Reading a minibinder interface one swap at a time

A tryptophan sits on a helix of our target, an ABM domain-containing protein from Bacillales, in a site that also spans strands and loops. The binder is a 79-residue miniprotein. Structures and binding effects here are model predictions, so experiments might tell a different story.

Target: MKNIYMTFGTPEFLHKFQEENPNETMVQMLGEDTALLVHETDGDTLFNSPRKYEVFSESGQLTENGFFVFNNIPVSDEGRPVFEHRFKNRAGLIEEEPGFIAIRVLRPVDSDTYVVLTQWEDEKSFKDWQTSQSYNKAHAKRGTSEGLDHQKSIFPRSSFVTKYVGQTEQ

Starting binder: LFLFFPSIQDYLQYLFGFDFGVYGDDDDELYEKIEKQLSPEEREMFRQLRRLNRAEKAKHRREVRREQLINEGIISPDQ

Co-folded model of the target and the binder:
């Protein structure tokens, strides 16, 4: 089973942690308010206060550069099977987008918030994809949706997006 | 690969037939353009969903700050 563990800290704290664990796959990401260290492993966490996830779906290799987007999606216990099934049936299209690098769909352990992590070459690549999907929707399926009450039973709280930049080489 | 849209995105799917997608929730220009296309009633619902999104994001920022302080040994988990 592949896992992802995450921890927040100052860039200096997390960098020292990476250097002390050079044989581990760890990617530091810089956010607006904090830095994040992402550890991808088959083993146990090395973090003191980890957020824990199982990798449910993946494509591409996580690398240290570029732009990272986290879609944080709270899902009820009863909603998990529906969420995972519909997500699994929708796989494949983002991987073809210009500038796409990697995706990880993360099932939370001991919490309720799934994470869809995408990595892009740069923020522009993400924005181009986002604009193409959001603004000029020309999808064949129209008007077939369940009521908002059904969606609330699956999604108890609002999703939200967090964004990080990776390392930049000179 | 897209996910279901809780709250805001589910409402947009209901109104416009978006199948699935990830919106940036910090793109005010995009959301202002969407809002101009809505009826008064739809606009109020959209604004309410945006308020819920901002509240969840604020909650996340507080939790992340707490986790950072715990991780660096500044406070303990039971504080």
């Amino acid at each position: 089973m592949k896992n992802i563990y995450m921890t927040f800290g100052t860039p200096e704290f997390l960098h020292k942690f990476q250097e002390e664990n050079p044989n581990e796959t760890m990617v530091q990401m810089l956010g607006e308010d904090t830095a994040l260290l992402v550890h991808e492993t088959d083993g146990d966490t090395l973090f003191n206060s980890p957020r824990k996830y199982e990798v449910f779906s993946e494509s591409g290799q996580l690398t240290e550069n570029g732009f990272f987007v986290f879609n944080n999606i709270p899902v009820s216990d009863e909603g998990r099977p529906v969420f995972e099934h519909r997500f699994k049936n929708r796989a494949g299209l983002i991987e073809e987008e210009p500038g796409f690098i990697a995706i990880r769909v993360l099932r939370p352990v001991d919490s309720d918030t799934y994470v869809v992590l995408t990595q892009w070459e740069d923020e522009k690549s993400f924005k181009d994809w986002q604009t193409s999907q959001s603004y000029n929707k020309a999808h064949a399926k129209r008007g077939t949706s369940e009521g908002l009450d059904h969606q609330k039973s699956i999604f108890p709280r609002s999703s939200f997006v967090t964004k990080y930049v990776g390392q930049t080489e000179q | 690969l897209f996910l279901f849209f809780p709250s805001i995105q589910d409402y947009l799917q209901y109104l416009f037939g978006f199948d699935f997608g990830v919106y940036g929730d910090d793109d005010d220009e995009l959301y202002e353009k969407i809002e101009k296309q809505l009826s008064p009633e739809e606009r109020e619902m959209f604004r309410q969903l945006r308020r819920l999104n901002r509240a969840e994001k604020a909650k996340h920022r507080r939790e992340v700050r707490r986790e950072q302080l715990i991780n660096e040994g500044i406070i303990s988990p039971d504080q």

Swaps always name binder residues. Each candidate is built on the running best, initially the starting binder, and compared with it.

When p.Gln9Asp and p.Val22Trp are introduced, predicted binding holds steady. Val22, in a binder loop, rests against the target's Trp129. The larger tryptophan also reaches target Val69, Val116 and Phe126, while position 9 stays marginal. Contacts lapse elsewhere, and the pair is left behind.

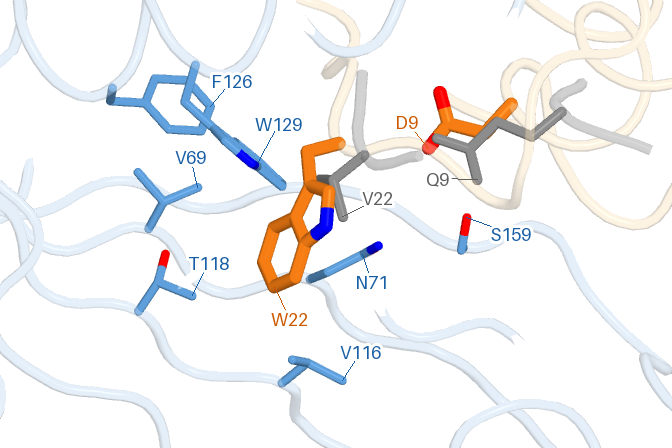
The p.Val22Trp and p.Gln9Asp swaps with target Val69, Trp129 and Ser159; old side chains are gray, new ones orange and target residues blue. Here and below, any dashes link polar atoms that lie close in one sampled model; the text goes by what most predictions agree on, which may be fewer bonds.

The p.Leu3Val and p.Glu67Asn variant should bind about as well as the running best. On the binder's third helix, Asn67 trades a salt bridge with target Arg51 for hydrogen bonds to Thr7, Phe8 and Ser49, which may compensate. Val3 picks up target Leu148. Neither is kept.

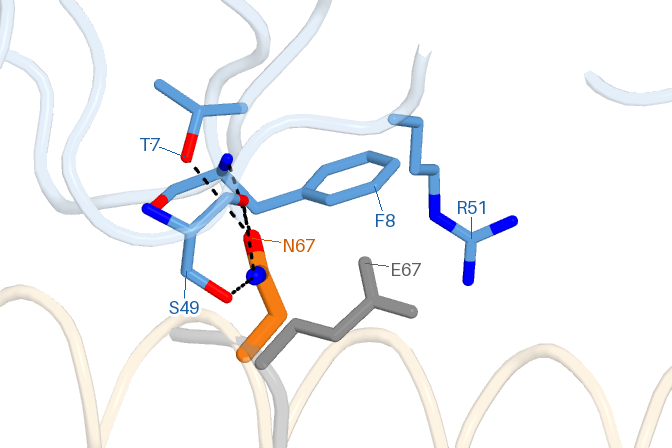
The p.Glu67Asn swap with target Thr7, Phe8, Ser49 and Arg51.

I read p.Tyr14Phe with p.Glu72Gln as a non-event for predicted binding. Position 14, in the first helix, goes from no stable contact to lying against target Gly143, Thr144 and Leu148. Gln72 drops one hydrogen bond to target Thr10 but retains the one to its backbone. The running best stands.

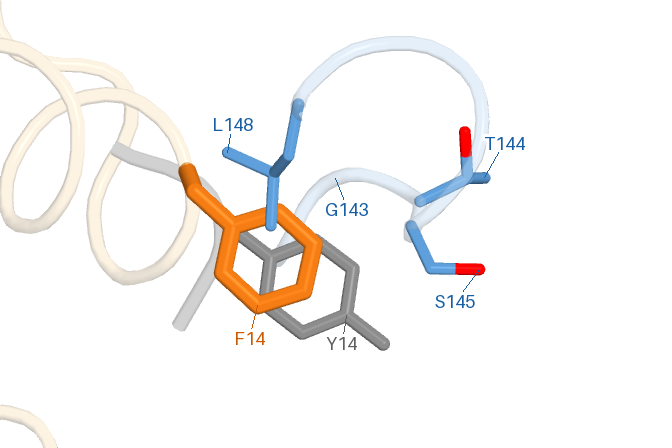
The p.Tyr14Phe swap with target Gly143, Thr144 and Leu148.

My note on p.Leu30Lys with p.Glu72Gln: probably neutral for predicted binding. Leu30, in the second helix, only grazes target Ser134, and lysine makes no lasting contact. Gln72 behaves as before, though the binder shifts. Both are set aside.

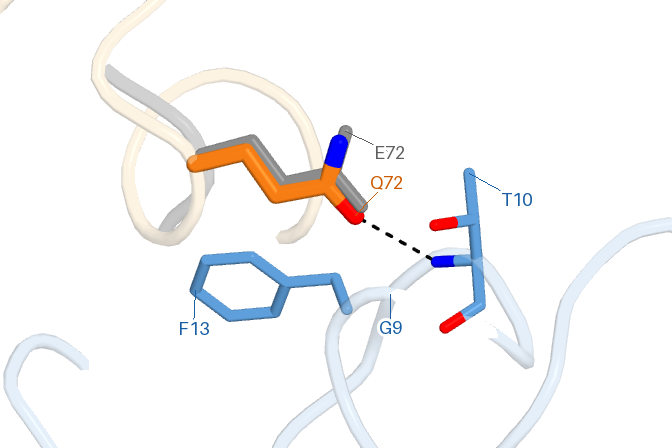
The p.Glu72Gln swap with target Gly9, Thr10 and Phe13.

Following p.Phe2Glu and p.Tyr14Ser, predicted binding is essentially unaltered. Neither position holds the target before or after, which may be why losing two aromatic rings is tolerated. The binder repositions, trading contacts, and the running best stays.

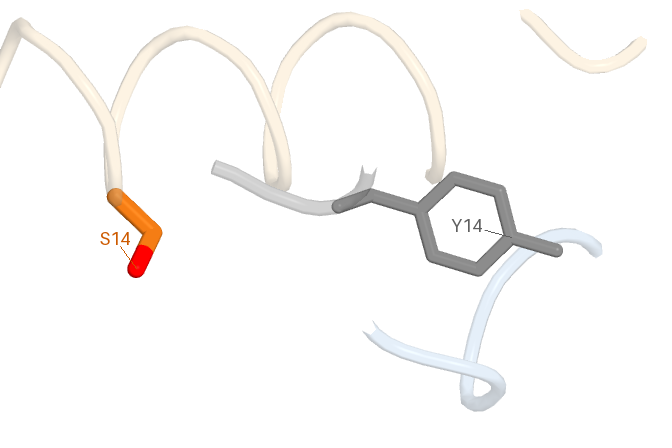
The p.Tyr14Ser swap, with the old binder overlaid on the new pose and no target residue near enough to draw.

When p.Leu3Phe and p.Tyr11Leu go in, modelled binding stays level. Phe3 reaches target Leu148 where leucine had no firm contact, and position 11 remains disengaged. The pose moves, binder Pro6 leaves target Phe155, and nothing carries forward.

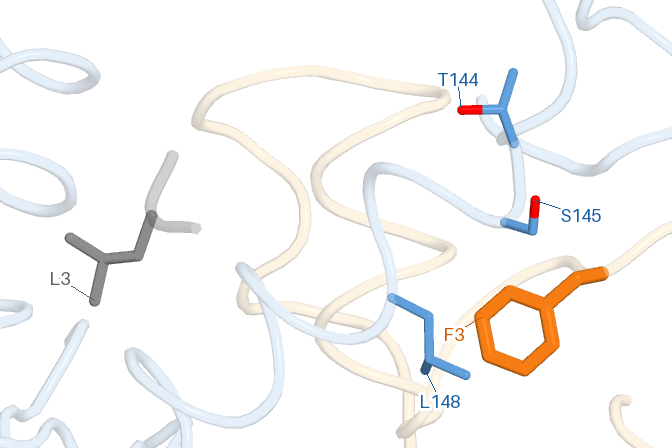
The p.Leu3Phe swap near target Thr144, Ser145 and Leu148, with the old binder overlaid.

The p.Gly17Glu and p.Asn71Ala variant is expected to match the running best. Alanine gives up the binder's hydrogen bonds to target Thr7 and Phe8. In a shifted pose, the formerly marginal loop position 17 bonds to the target's own Asn71 and Ser159. Gain may offset loss, and neither swap stays.

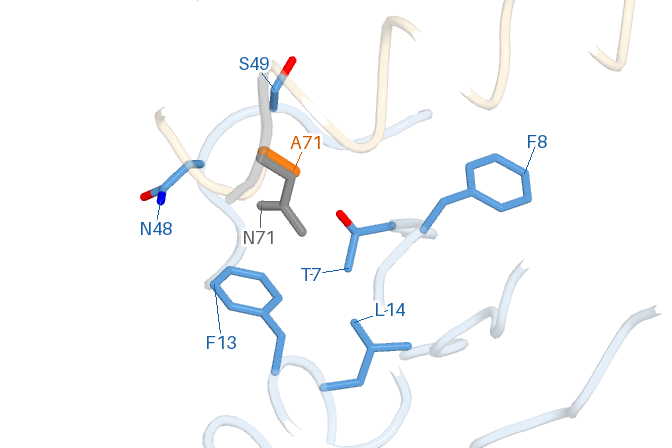
The p.Asn71Ala swap with target Thr7, Phe8 and Phe13.

The way I see it, p.Glu56Ile with p.Glu72Phe is a large loss for predicted binding. Both third-helix glutamates become hydrophobic. Ile56 still touches target Phe160 but cannot form the salt bridge to Arg157, and Phe72 lies against target Thr10 without hydrogen bonding. The pose changes too. Lost polar pairings probably matter, though the rejected swaps cannot be judged separately.

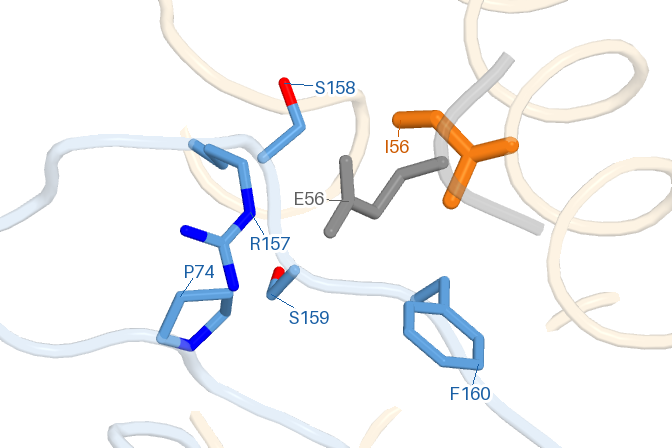
The p.Glu56Ile swap with target Arg157, Ser158 and Phe160.

My note on p.Phe2Tyr with p.Leu52Arg: predicted binding is probably unchanged. Position 2 stays free of the target, and position 52 only brushes target Ser158 with either side chain. These look like peripheral positions, and the running best remains.

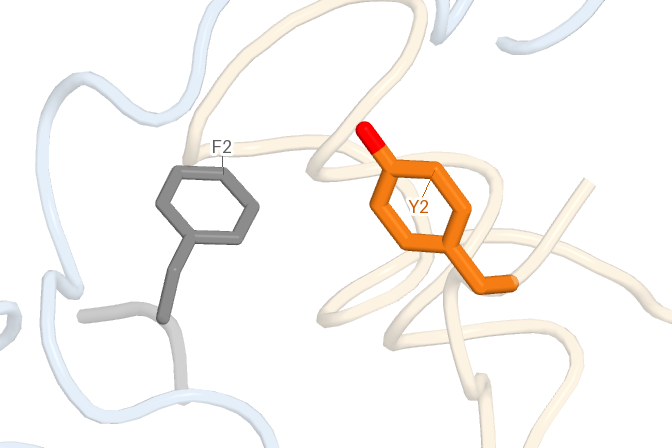
The p.Phe2Tyr swap, with the old binder overlaid and no target residue within drawing range.

Following p.Phe2Leu and p.Arg61Lys, computed binding is about the same. Lysine preserves the positive charge and the third helix's salt bridge to target Asp33, so either base seems to serve. Position 2 is again idle. Neither is adopted.

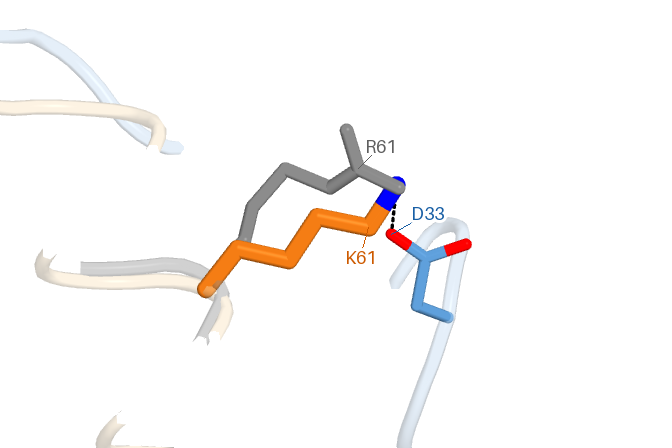
The p.Arg61Lys swap with target Asp33.

When p.Leu52Gln and p.Glu67Lys are introduced, predicted binding declines. Gln52 loses only a glancing contact, while Lys67 replaces the salt bridge to target Arg51 with a like charge. Asparagine was tolerated here, so I suspect repulsion, or the lack of replacement hydrogen bonds, more than the missing bridge itself. The pair is dropped.

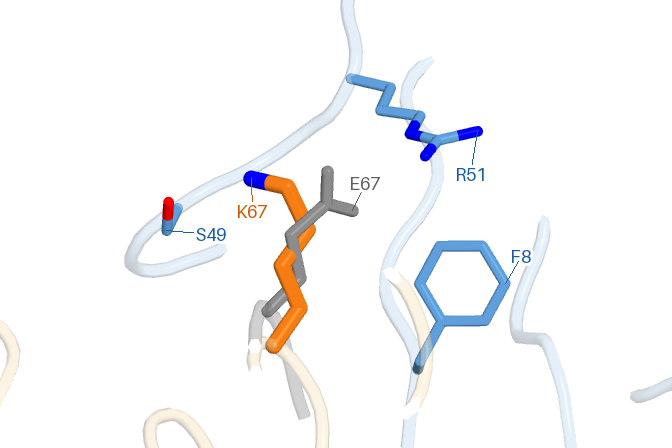
The p.Glu67Lys swap with target Phe8, Ser49 and Arg51.

The p.Phe20Tyr and p.Glu56Arg variant should bind less tightly than the running best. Loop position 20 loses its packing against target Arg86 and Arg90. Arg56 loses the salt bridge and hardly meets target Arg157, as you might expect of two positive charges. Either could be responsible, and both are discarded.

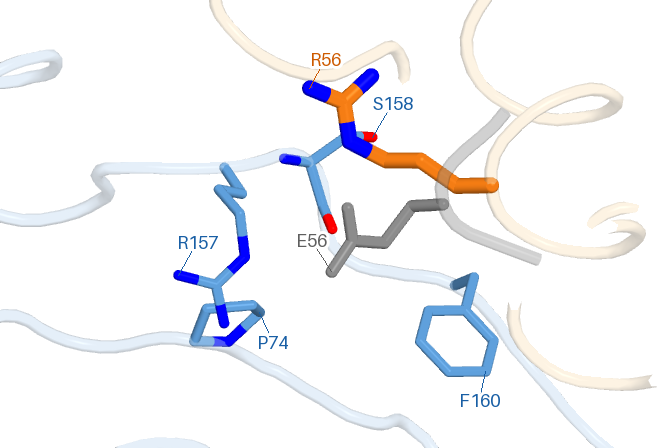
The p.Glu56Arg swap with target Arg157, Ser158 and Phe160.

I count p.Pro6Gln with p.Tyr23Phe as a gain for predicted binding. Tyr23 rested against target Ser134. With the binder repositioned, Phe23 settles among target Phe87, Ile94, Ile103, Val116 and Trp129, plausibly because no hydroxyl has to be buried in this greasy pocket. Gln6 only skims target Phe155, where proline packed. Phe23 is the likelier cause, though not tested alone. This candidate becomes the running best.

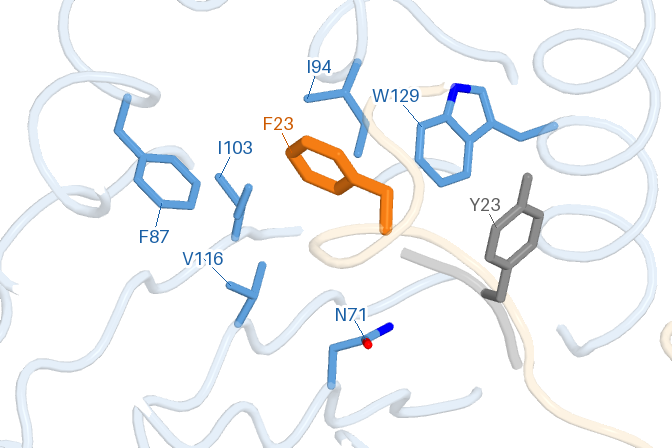
The p.Tyr23Phe swap with target Phe87, Ile94, Ile103, Val116 and Trp129, the old binder overlaid.

My note on p.Phe16Tyr with p.Ile70Leu: probably a weaker binder, as modelled. Position 16, in the first helix, moves from target Arg142 to Ala138, while position 70 grazes target Ser49 either way. Binder Phe23 also loses touch with target Ile103, so the pocket fit may suffer. Neither swap is retained.

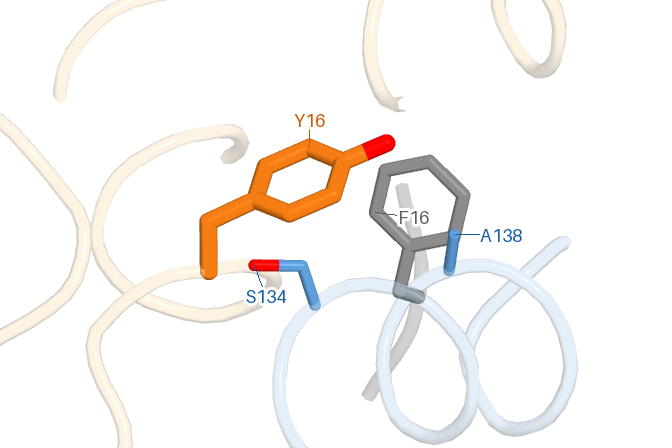
The p.Phe16Tyr swap with target Ser134 and Ala138, the old binder overlaid.

Following p.Asn53Gln and p.Gln68Phe, both in the third helix, predicted binding is enhanced. The longer Gln53 preserves a hydrogen bond to the backbone of target Ser159 and adds packing against Ser158. Phe68 surrenders a hydrogen bond to target Thr34 but covers Thr10 as well as Gly9, whose lack of a side chain may leave room for a ring. Either could help, and both enter the running best.

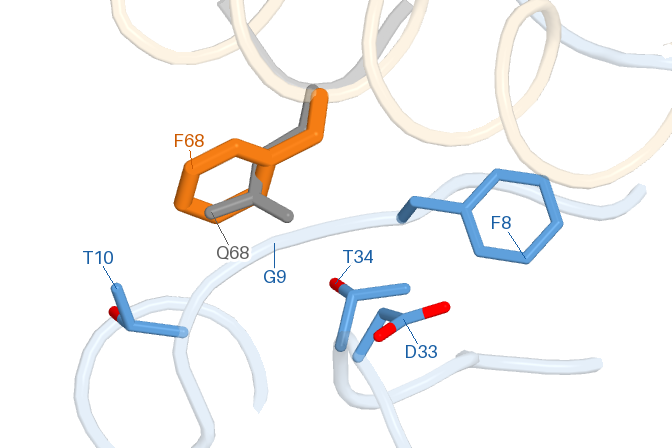
The p.Gln68Phe swap with target Gly9, Thr10 and Thr34.

When p.Phe18Ile and p.Val22Trp are introduced, predicted binding holds steady. Ile18 stays on target Lys137 but loses Ala140. Position 22 leaves target Ile73 and Phe87 for Val69, Val116 and Trp129, while binder Phe23 loses Phe87, Ile94 and Ile103. The two rings may compete for space. The pair is not kept.

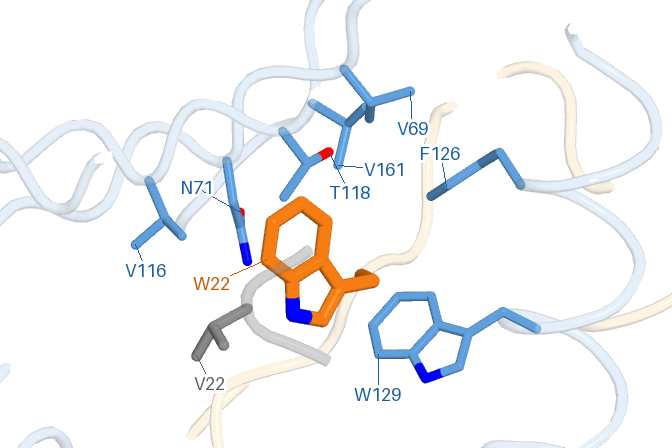
The p.Val22Trp swap with target Val69, Val116 and Trp129, the old binder overlaid.

The overall best carries p.Pro6Gln, p.Tyr23Phe, p.Asn53Gln and p.Gln68Phe. It is predicted to bind far better than the start, with a confidently modelled interface.

Final binder: LFLFFQSIQDYLQYLFGFDFGVFGDDDDELYEKIEKQLSPEEREMFRQLRRLQRAEKAKHRREVRREFLINEGIISPDQ

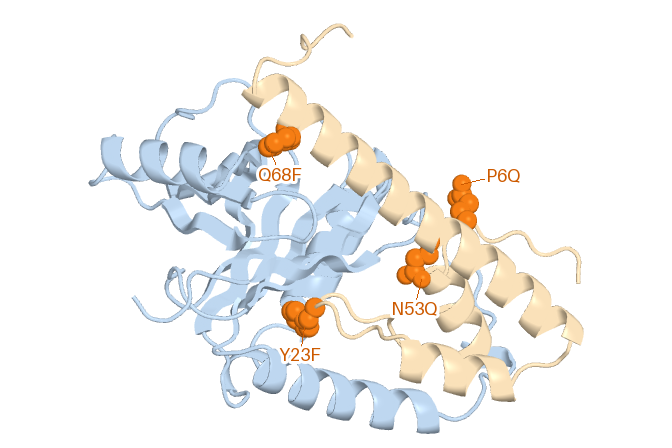
The final complex, with the target pale blue, the binder pale orange and side chains that differ from the start as orange spheres.

For this target, the predictions favor a hydrophobic ring in the pocket around its Trp129, supplied by binder Phe23 with a modest valine beside it at 22. Along the third helix they favor Gln53 against target Ser158 and Ser159, Phe68 over target Gly9 and Thr10, and complementary charges: Glu56 for target Arg157, a base at 61 for target Asp33, and glutamate or a neutral hydrogen bonder at 67 near target Arg51. Binder positions 2, 3 and 14 look permissive.

Because swaps come in pairs, the cautions are inferences. The predictions argue against positive charge at binder 56 or 67, against making 56 and 72 hydrophobic together, and tentatively against tyrosine in place of phenylalanine at 16, 20 or 23. Extra bulk at 22 brings no predicted benefit, despite the surface it touches.